# Mutating a minibinder against Spiroplasma dUTP diphosphatase

A tryptophan sits on a loop at one end of this site, beside a phenylalanine and a lysine. The rest of the site is helical, mixing hydrophobic and polar side chains. The target is dUTP diphosphatase from Spiroplasma, and the binder has 75 residues and three helices. Binding has not been measured: all structures and effects here come from a structure prediction model.

Target: MLKPEILHFLAQQQRRLDDFIYKKKNIKFDSTISNKKIIAFFVELGEFINEEKSFKFWSQKPSSERSVLLEEYIDGIHFIVSIGNEVGYNFLEYPAATFNKNLSIEIIYFNIIQSLASYILDKTVFNYQNLLRDFLTISQAFDFTEEEIIGAYNKKNKINFNRQEENY

Starting binder: DDDDDDDDDEEMMAFMAAAIEAAMERVKNSGMSKKKKKKQLALLGELLAILAGSSDTEEVMEQLEEFLEQVEKNN

Each trial mutates the incumbent, the best design so far, and is compared with it.

## Trial 1: L68I

Binder Leu68, on helix 3, lies against target Asn35, Ile38, Ile39 and Ile120. With isoleucine there, predicted affinity falls sharply. Ile68 keeps Asn35 and Ile39 but loses Ile38 and Ile120. Branching nearer the backbone probably stops it filling the same hydrophobic space.

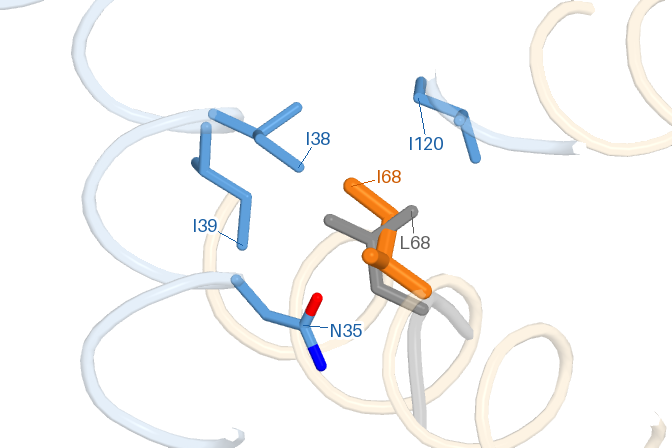
L68I with target Asn35, Ile38, Ile39 and Ile120; in close-ups the old side chain is gray, the new one orange and the target's residues blue. Each close-up shows one of several predicted models, with close polar atoms joined by dashes; the text counts only contacts that most of the models share.

## Trial 2: D2Y, A23F and L44I

In the binder, loop residue Asp2 has no lasting target contact, Ala23 (helix 1) touches target Ile113, and Leu44 (helix 2) touches target Ala117. The combination badly underperforms in silico. The model cannot place this binder reliably, so contacts offer no explanation and no single mutation can be blamed.

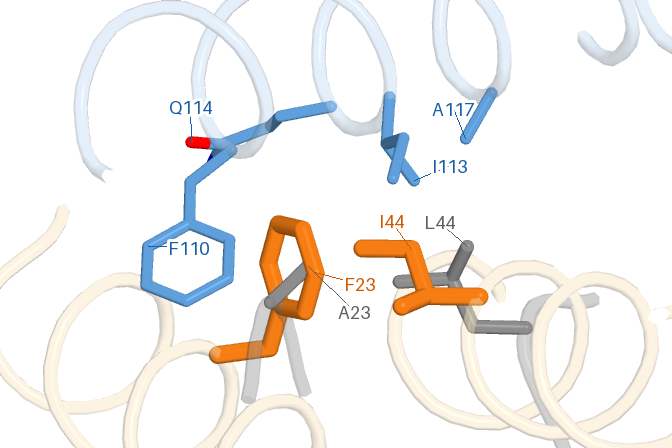
A23F and L44I with target Phe110, Ile113, Gln114 and Ala117.

## Trial 3: Q40W

Binder Gln40, on helix 2, hydrogen-bonds to target Ser118. Tryptophan is predicted to be tolerated, without benefit, so the incumbent stays. The ring rests on Ser118 and Leu121, and the binder shifts, gaining and losing contacts along helix 1. Nonpolar contact may compensate for the missing hydrogen bond.

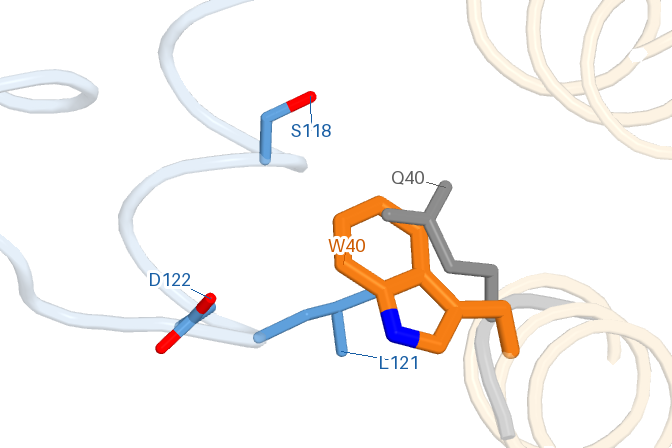
Q40W with target Ser118, Leu121 and Asp122, the old binder laid onto the new pose.

## Trial 4: Q40M

Methionine now replaces the same glutamine, the partner of target Ser118. Predicted affinity holds steady, and the mutation is not kept. Met40 meets target Gln114, Ala117 and Leu121. Two different substitutes thus suggest that the hydrogen bond is replaceable.

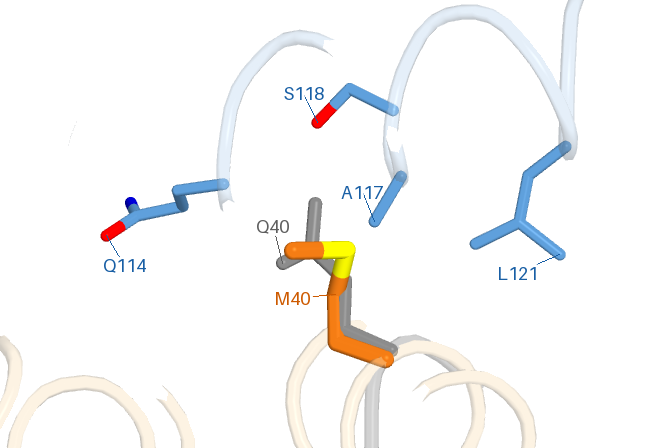
Q40M with target Gln114, Ala117, Ser118 and Leu121.

## Trial 5: D2N, D8Y and I20F

Binder Asp2 makes no regular contact; on helix 1, Asp8 grazes target Asn50 and Ile20 sits against target Phe42 and Ile113. This variant is predicted to bind far more weakly. Asn2 stays uninvolved, Tyr8 reaches target Gly46, and Phe20 keeps both partners, while binder Phe15 loses target Asn50 and Lys56. Either new ring might displace the helix, but their effects cannot be separated.

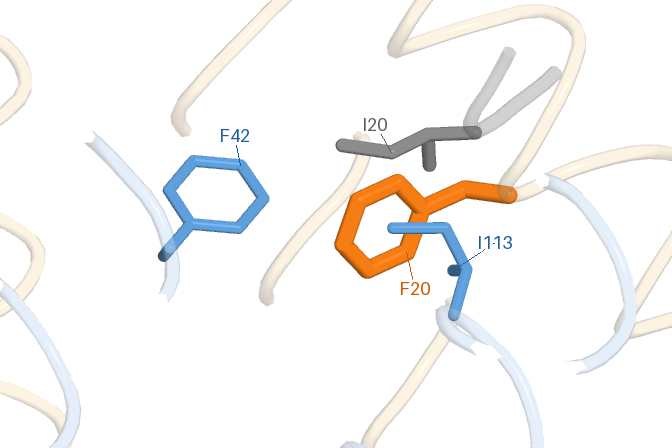
I20F with target Phe42 and Ile113.

## Trial 6: E11Y

Binder Glu11, on helix 1, forms a salt bridge with Lys56 of the target loop. Tyrosine is predicted to be highly damaging. It contacts target Phe55 and Trp58, but the bridge disappears and binder Phe15 loses target Asn50, Lys56 and Trp58. The added aromatic contact apparently cannot repay those losses.

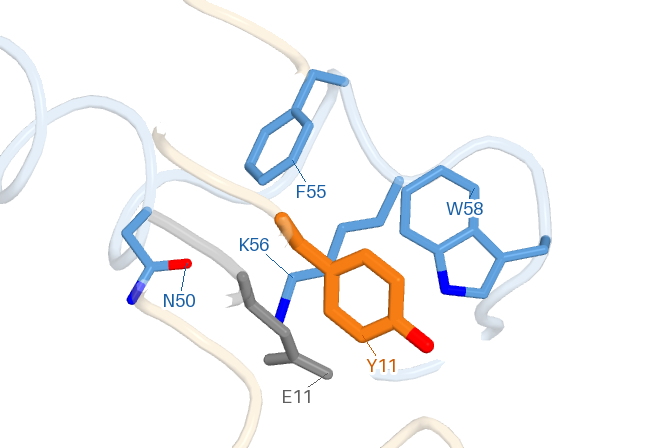
E11Y with target Asn50, Phe55, Lys56 and Trp58.

## Trial 7: L43V

Binder Leu43, on helix 2, faces target Ala117, Ile120 and Leu121. The valine variant outperforms the incumbent in silico and replaces it. Its partners are unchanged, so contacts do not explain the gain; perhaps a shorter side chain fits this hydrophobic patch more comfortably.

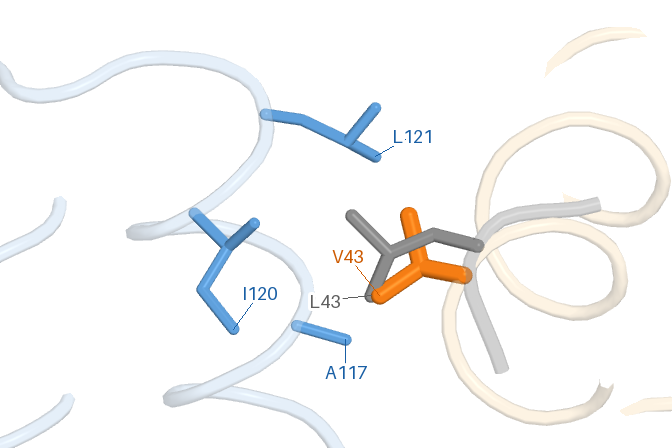
L43V with target Ala117, Ile120 and Leu121.

## Trial 8: M61F

On helix 3, binder Met61 touches target Ile39 and Val43. With phenylalanine, the design is about as likely to bind, by the model, and the incumbent stands. The ring retains only the target's Val43, suggesting some latitude in hydrophobic shape here.

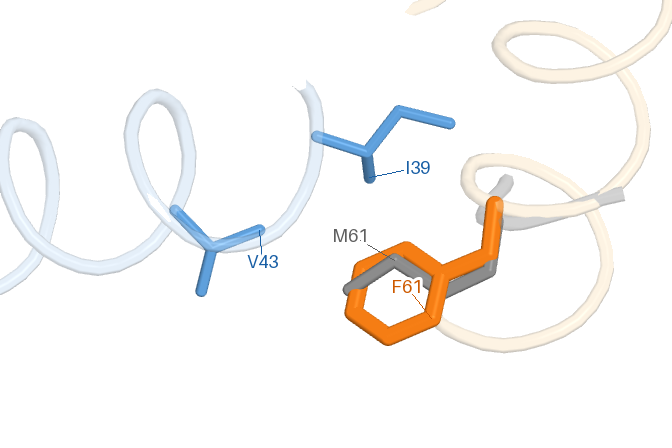
M61F with target Ile39 and Val43.

## Trial 9: E11Q, F15Y and L44D

Binder Glu11 pairs with target Lys56, and Leu44 touches target Ala117. Binder Phe15, on helix 1, nestles among target Ile49, Asn50, Lys53, Phe55 and Lys56. Predicted affinity falls steeply. Gln11 contacts target Trp58 without a salt bridge, Tyr15 moves toward target Tyr109 and Phe110, and Asp44 only skims Ala117. Removing one charge, placing another by a nonpolar surface and repositioning the ring could all contribute.

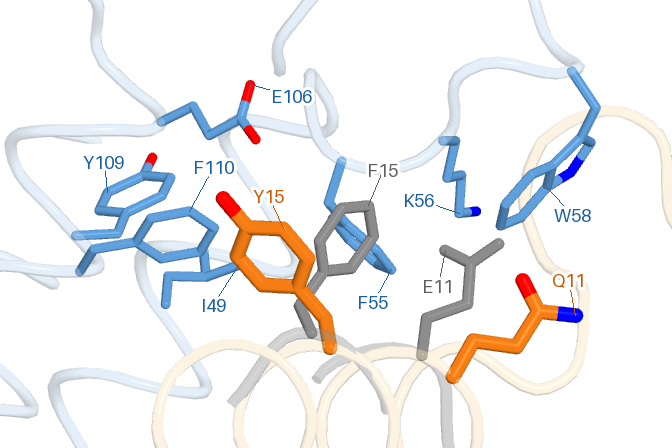
F15Y and E11Q with target Ile49, Phe55, Lys56, Trp58, Glu106, Tyr109 and Phe110, the old binder laid onto the new pose.

## Trial 10: L68F

Phenylalanine replaces binder Leu68 amid target Asn35, Ile38, Ile39 and Ile120. The result is predicted to bind more weakly. The ring keeps all those partners, although binder Phe15 loses target Ile49. Taken with L68I, this suggests that leucine's shape matters beyond its hydrophobicity.

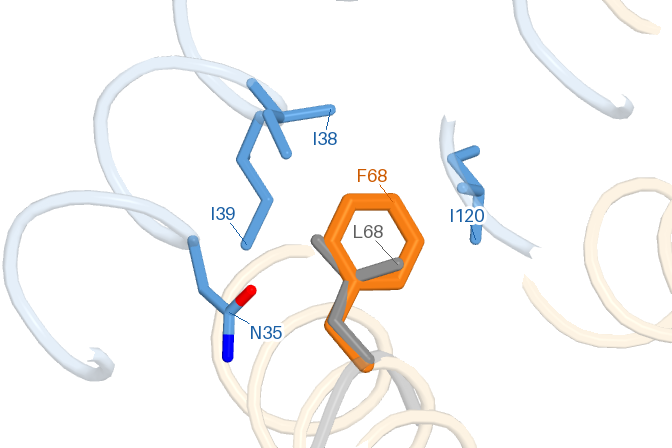
L68F with target Asn35, Ile38, Ile39 and Ile120.

## Trial 11: L44F

Binder Leu44, which rests on target Ala117, now changes alone. The design is much less likely to bind, by the model. Phe44 adds target Gln114, but on helix 1, binder Phe15 loses target Asn50 and Lys53, and binder Ile20 loses target Ile113. The ring may wedge that helix out of position.

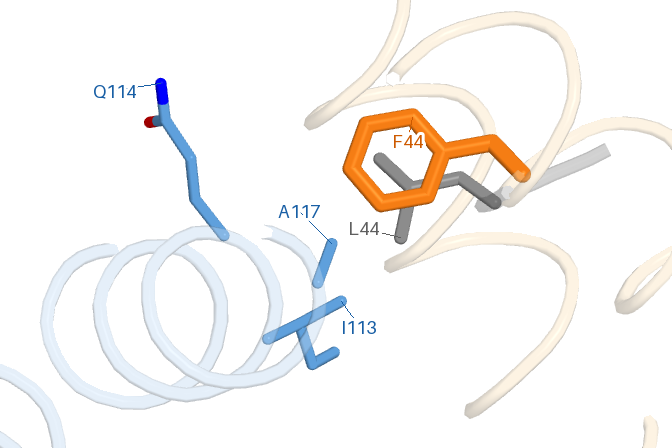
L44F with target Ile113, Gln114 and Ala117.

## Trial 12: A19V

Binder Ala19, on helix 1, touches only target Phe55. Valine is predicted to be advantageous and joins L43V in the incumbent. It keeps Phe55 and reaches target Ile49, Tyr109 and Phe110, probably filling hydrophobic space that alanine leaves empty.

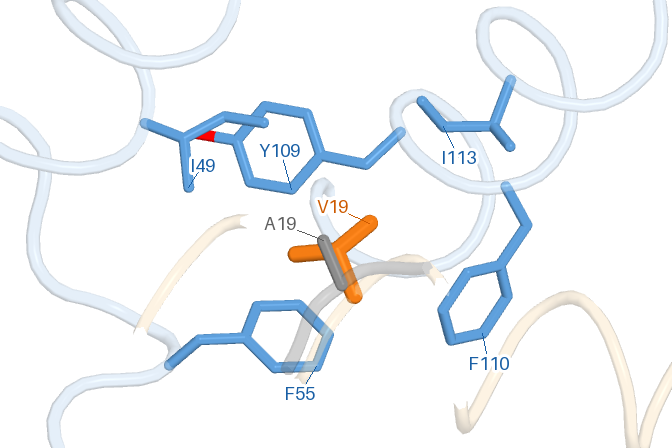
A19V with target Ile49, Phe55, Tyr109, Phe110 and Ile113.

## Trial 13: A14Y

Binder Ala14, also on helix 1, lies against target Trp58. Tyrosine performs about equally in silico and is not carried forward. It finds no partner beyond Trp58, so the extra bulk seems to add little.

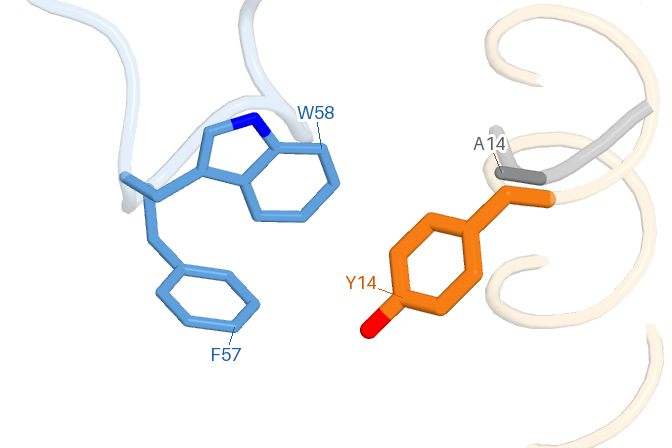
A14Y with target Phe57 and Trp58.

## Trial 14: E11K

This mutation reverses the charge of binder Glu11, the salt-bridge partner of target Lys56. Predicted affinity falls. Lys11 merely brushes target Asn50, and binder Ala14 loses target Trp58. As with tyrosine, losing the bridge is a likely cause, and like charges may also repel.

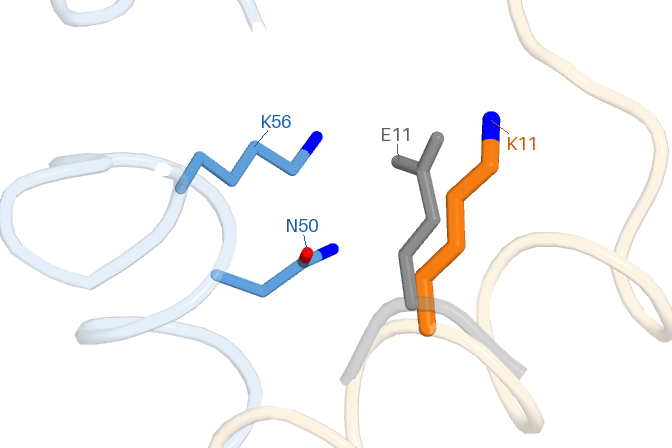
E11K with target Asn50 and Lys56.

## Trial 15: D9E, F15V and R26Q

All three lie on binder helix 1. Asp9 sits near the like-charged target Glu47; Phe15 contacts target Ile49, Asn50, Lys53, Phe55, Lys56 and Trp58; and Arg26 touches target Ile107 and Phe110. The variant is predicted to bind more tightly and becomes the incumbent.

Glu9 has no persistent contact, Val15 keeps every partner but Lys53, and Gln26 retains Phe110. On helix 2, binder Gln40 gains target Gln114 and binder Leu44 gains target Ile113. Less repulsion or closer seating could explain the gain, but no mutation earns individual credit.

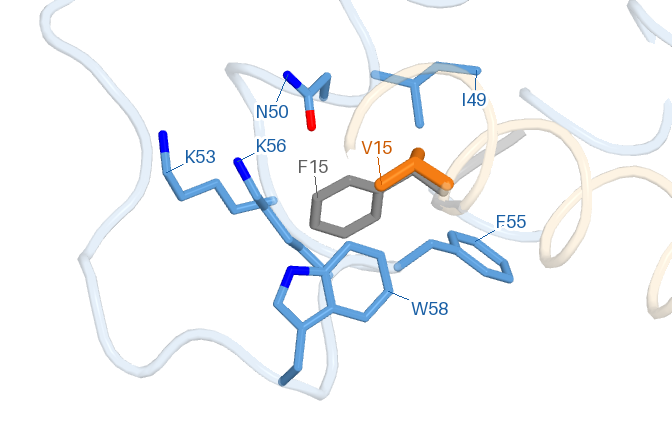
F15V with target Ile49, Asn50, Lys53, Phe55, Lys56 and Trp58.

## Trial 16: E65M

Binder Glu65, on helix 3, bridges to target Lys36 and touches target Ile39. Methionine leaves predicted affinity essentially unchanged and is not adopted. It lies along target Thr32, Asn35, Lys36 and Ile39, and this broader contact may offset the lost bridge.

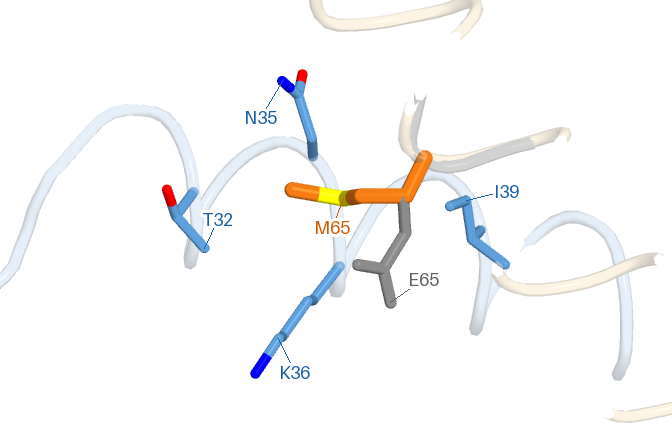
E65M with target Thr32, Asn35, Lys36 and Ile39.

## Trial 17: E11D

Binder Glu11 contacts target Trp58 while bridging to Lys56. Aspartate is predicted to be tolerated, with no real gain, so glutamate stays. Asp11 preserves the bridge and adds a hydrogen bond to Trp58. Given the tyrosine and lysine results, charge appears to matter more than length.

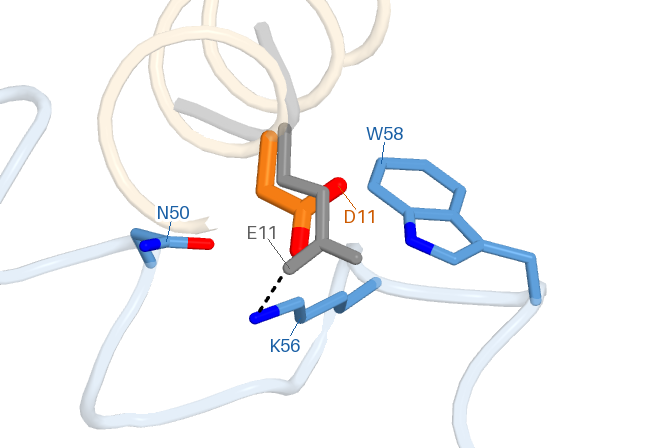
E11D with target Asn50, Lys56 and Trp58.

## The resulting design

The best design is that of trial 15, carrying D9E, F15V, A19V, R26Q and L43V. It far outperforms the start in silico, and the model is confident of its interface.

Final binder: DDDDDDDDEEEMMAVMAAVIEAAMEQVKNSGMSKKKKKKQLAVLGELLAILAGSSDTEEVMEQLEEFLEQVEKNN

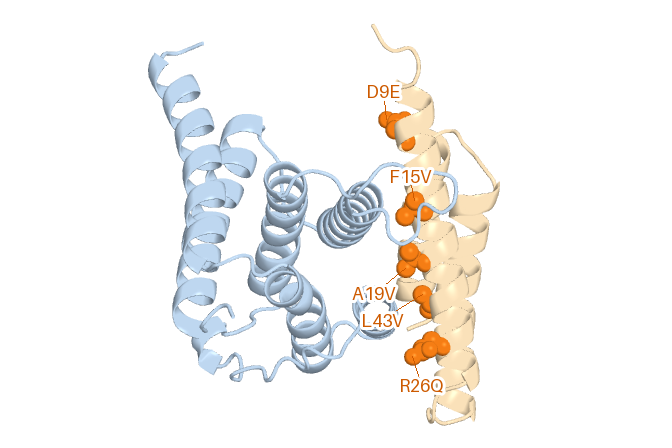
The whole final complex, with the target pale blue, the binder pale orange and side chains that differ from the start as orange spheres.

## What this target wants from a binder

The predictions favor an acidic residue at binder position 11, facing target Lys56, and well-fitted aliphatic side chains. Valine is preferred at 19, against target Ile49 and Phe55, and at 43, against target Ala117, Ile120 and Leu121. Leucine is the best residue tried at 44, by target Ile113 and Ala117, and at 68, among target Ile38, Ile39 and Ile120. Valine at 15 suits the target loop, though it is tested only alongside other mutations.

Binder Met12, Met16, Ile20, Ala23, Leu51 and Leu64 complete the modelled hydrophobic face, centered on target Phe42, but none is tested alone. Positions 14, 40, 61 and 65 accept the substitutions tried without predicted gain.

The model disfavors tyrosine or lysine at binder position 11, phenylalanine at 44, and isoleucine or phenylalanine at 68. No variant that introduces an aromatic ring improves the prediction, so fit appears to count for more than bulk.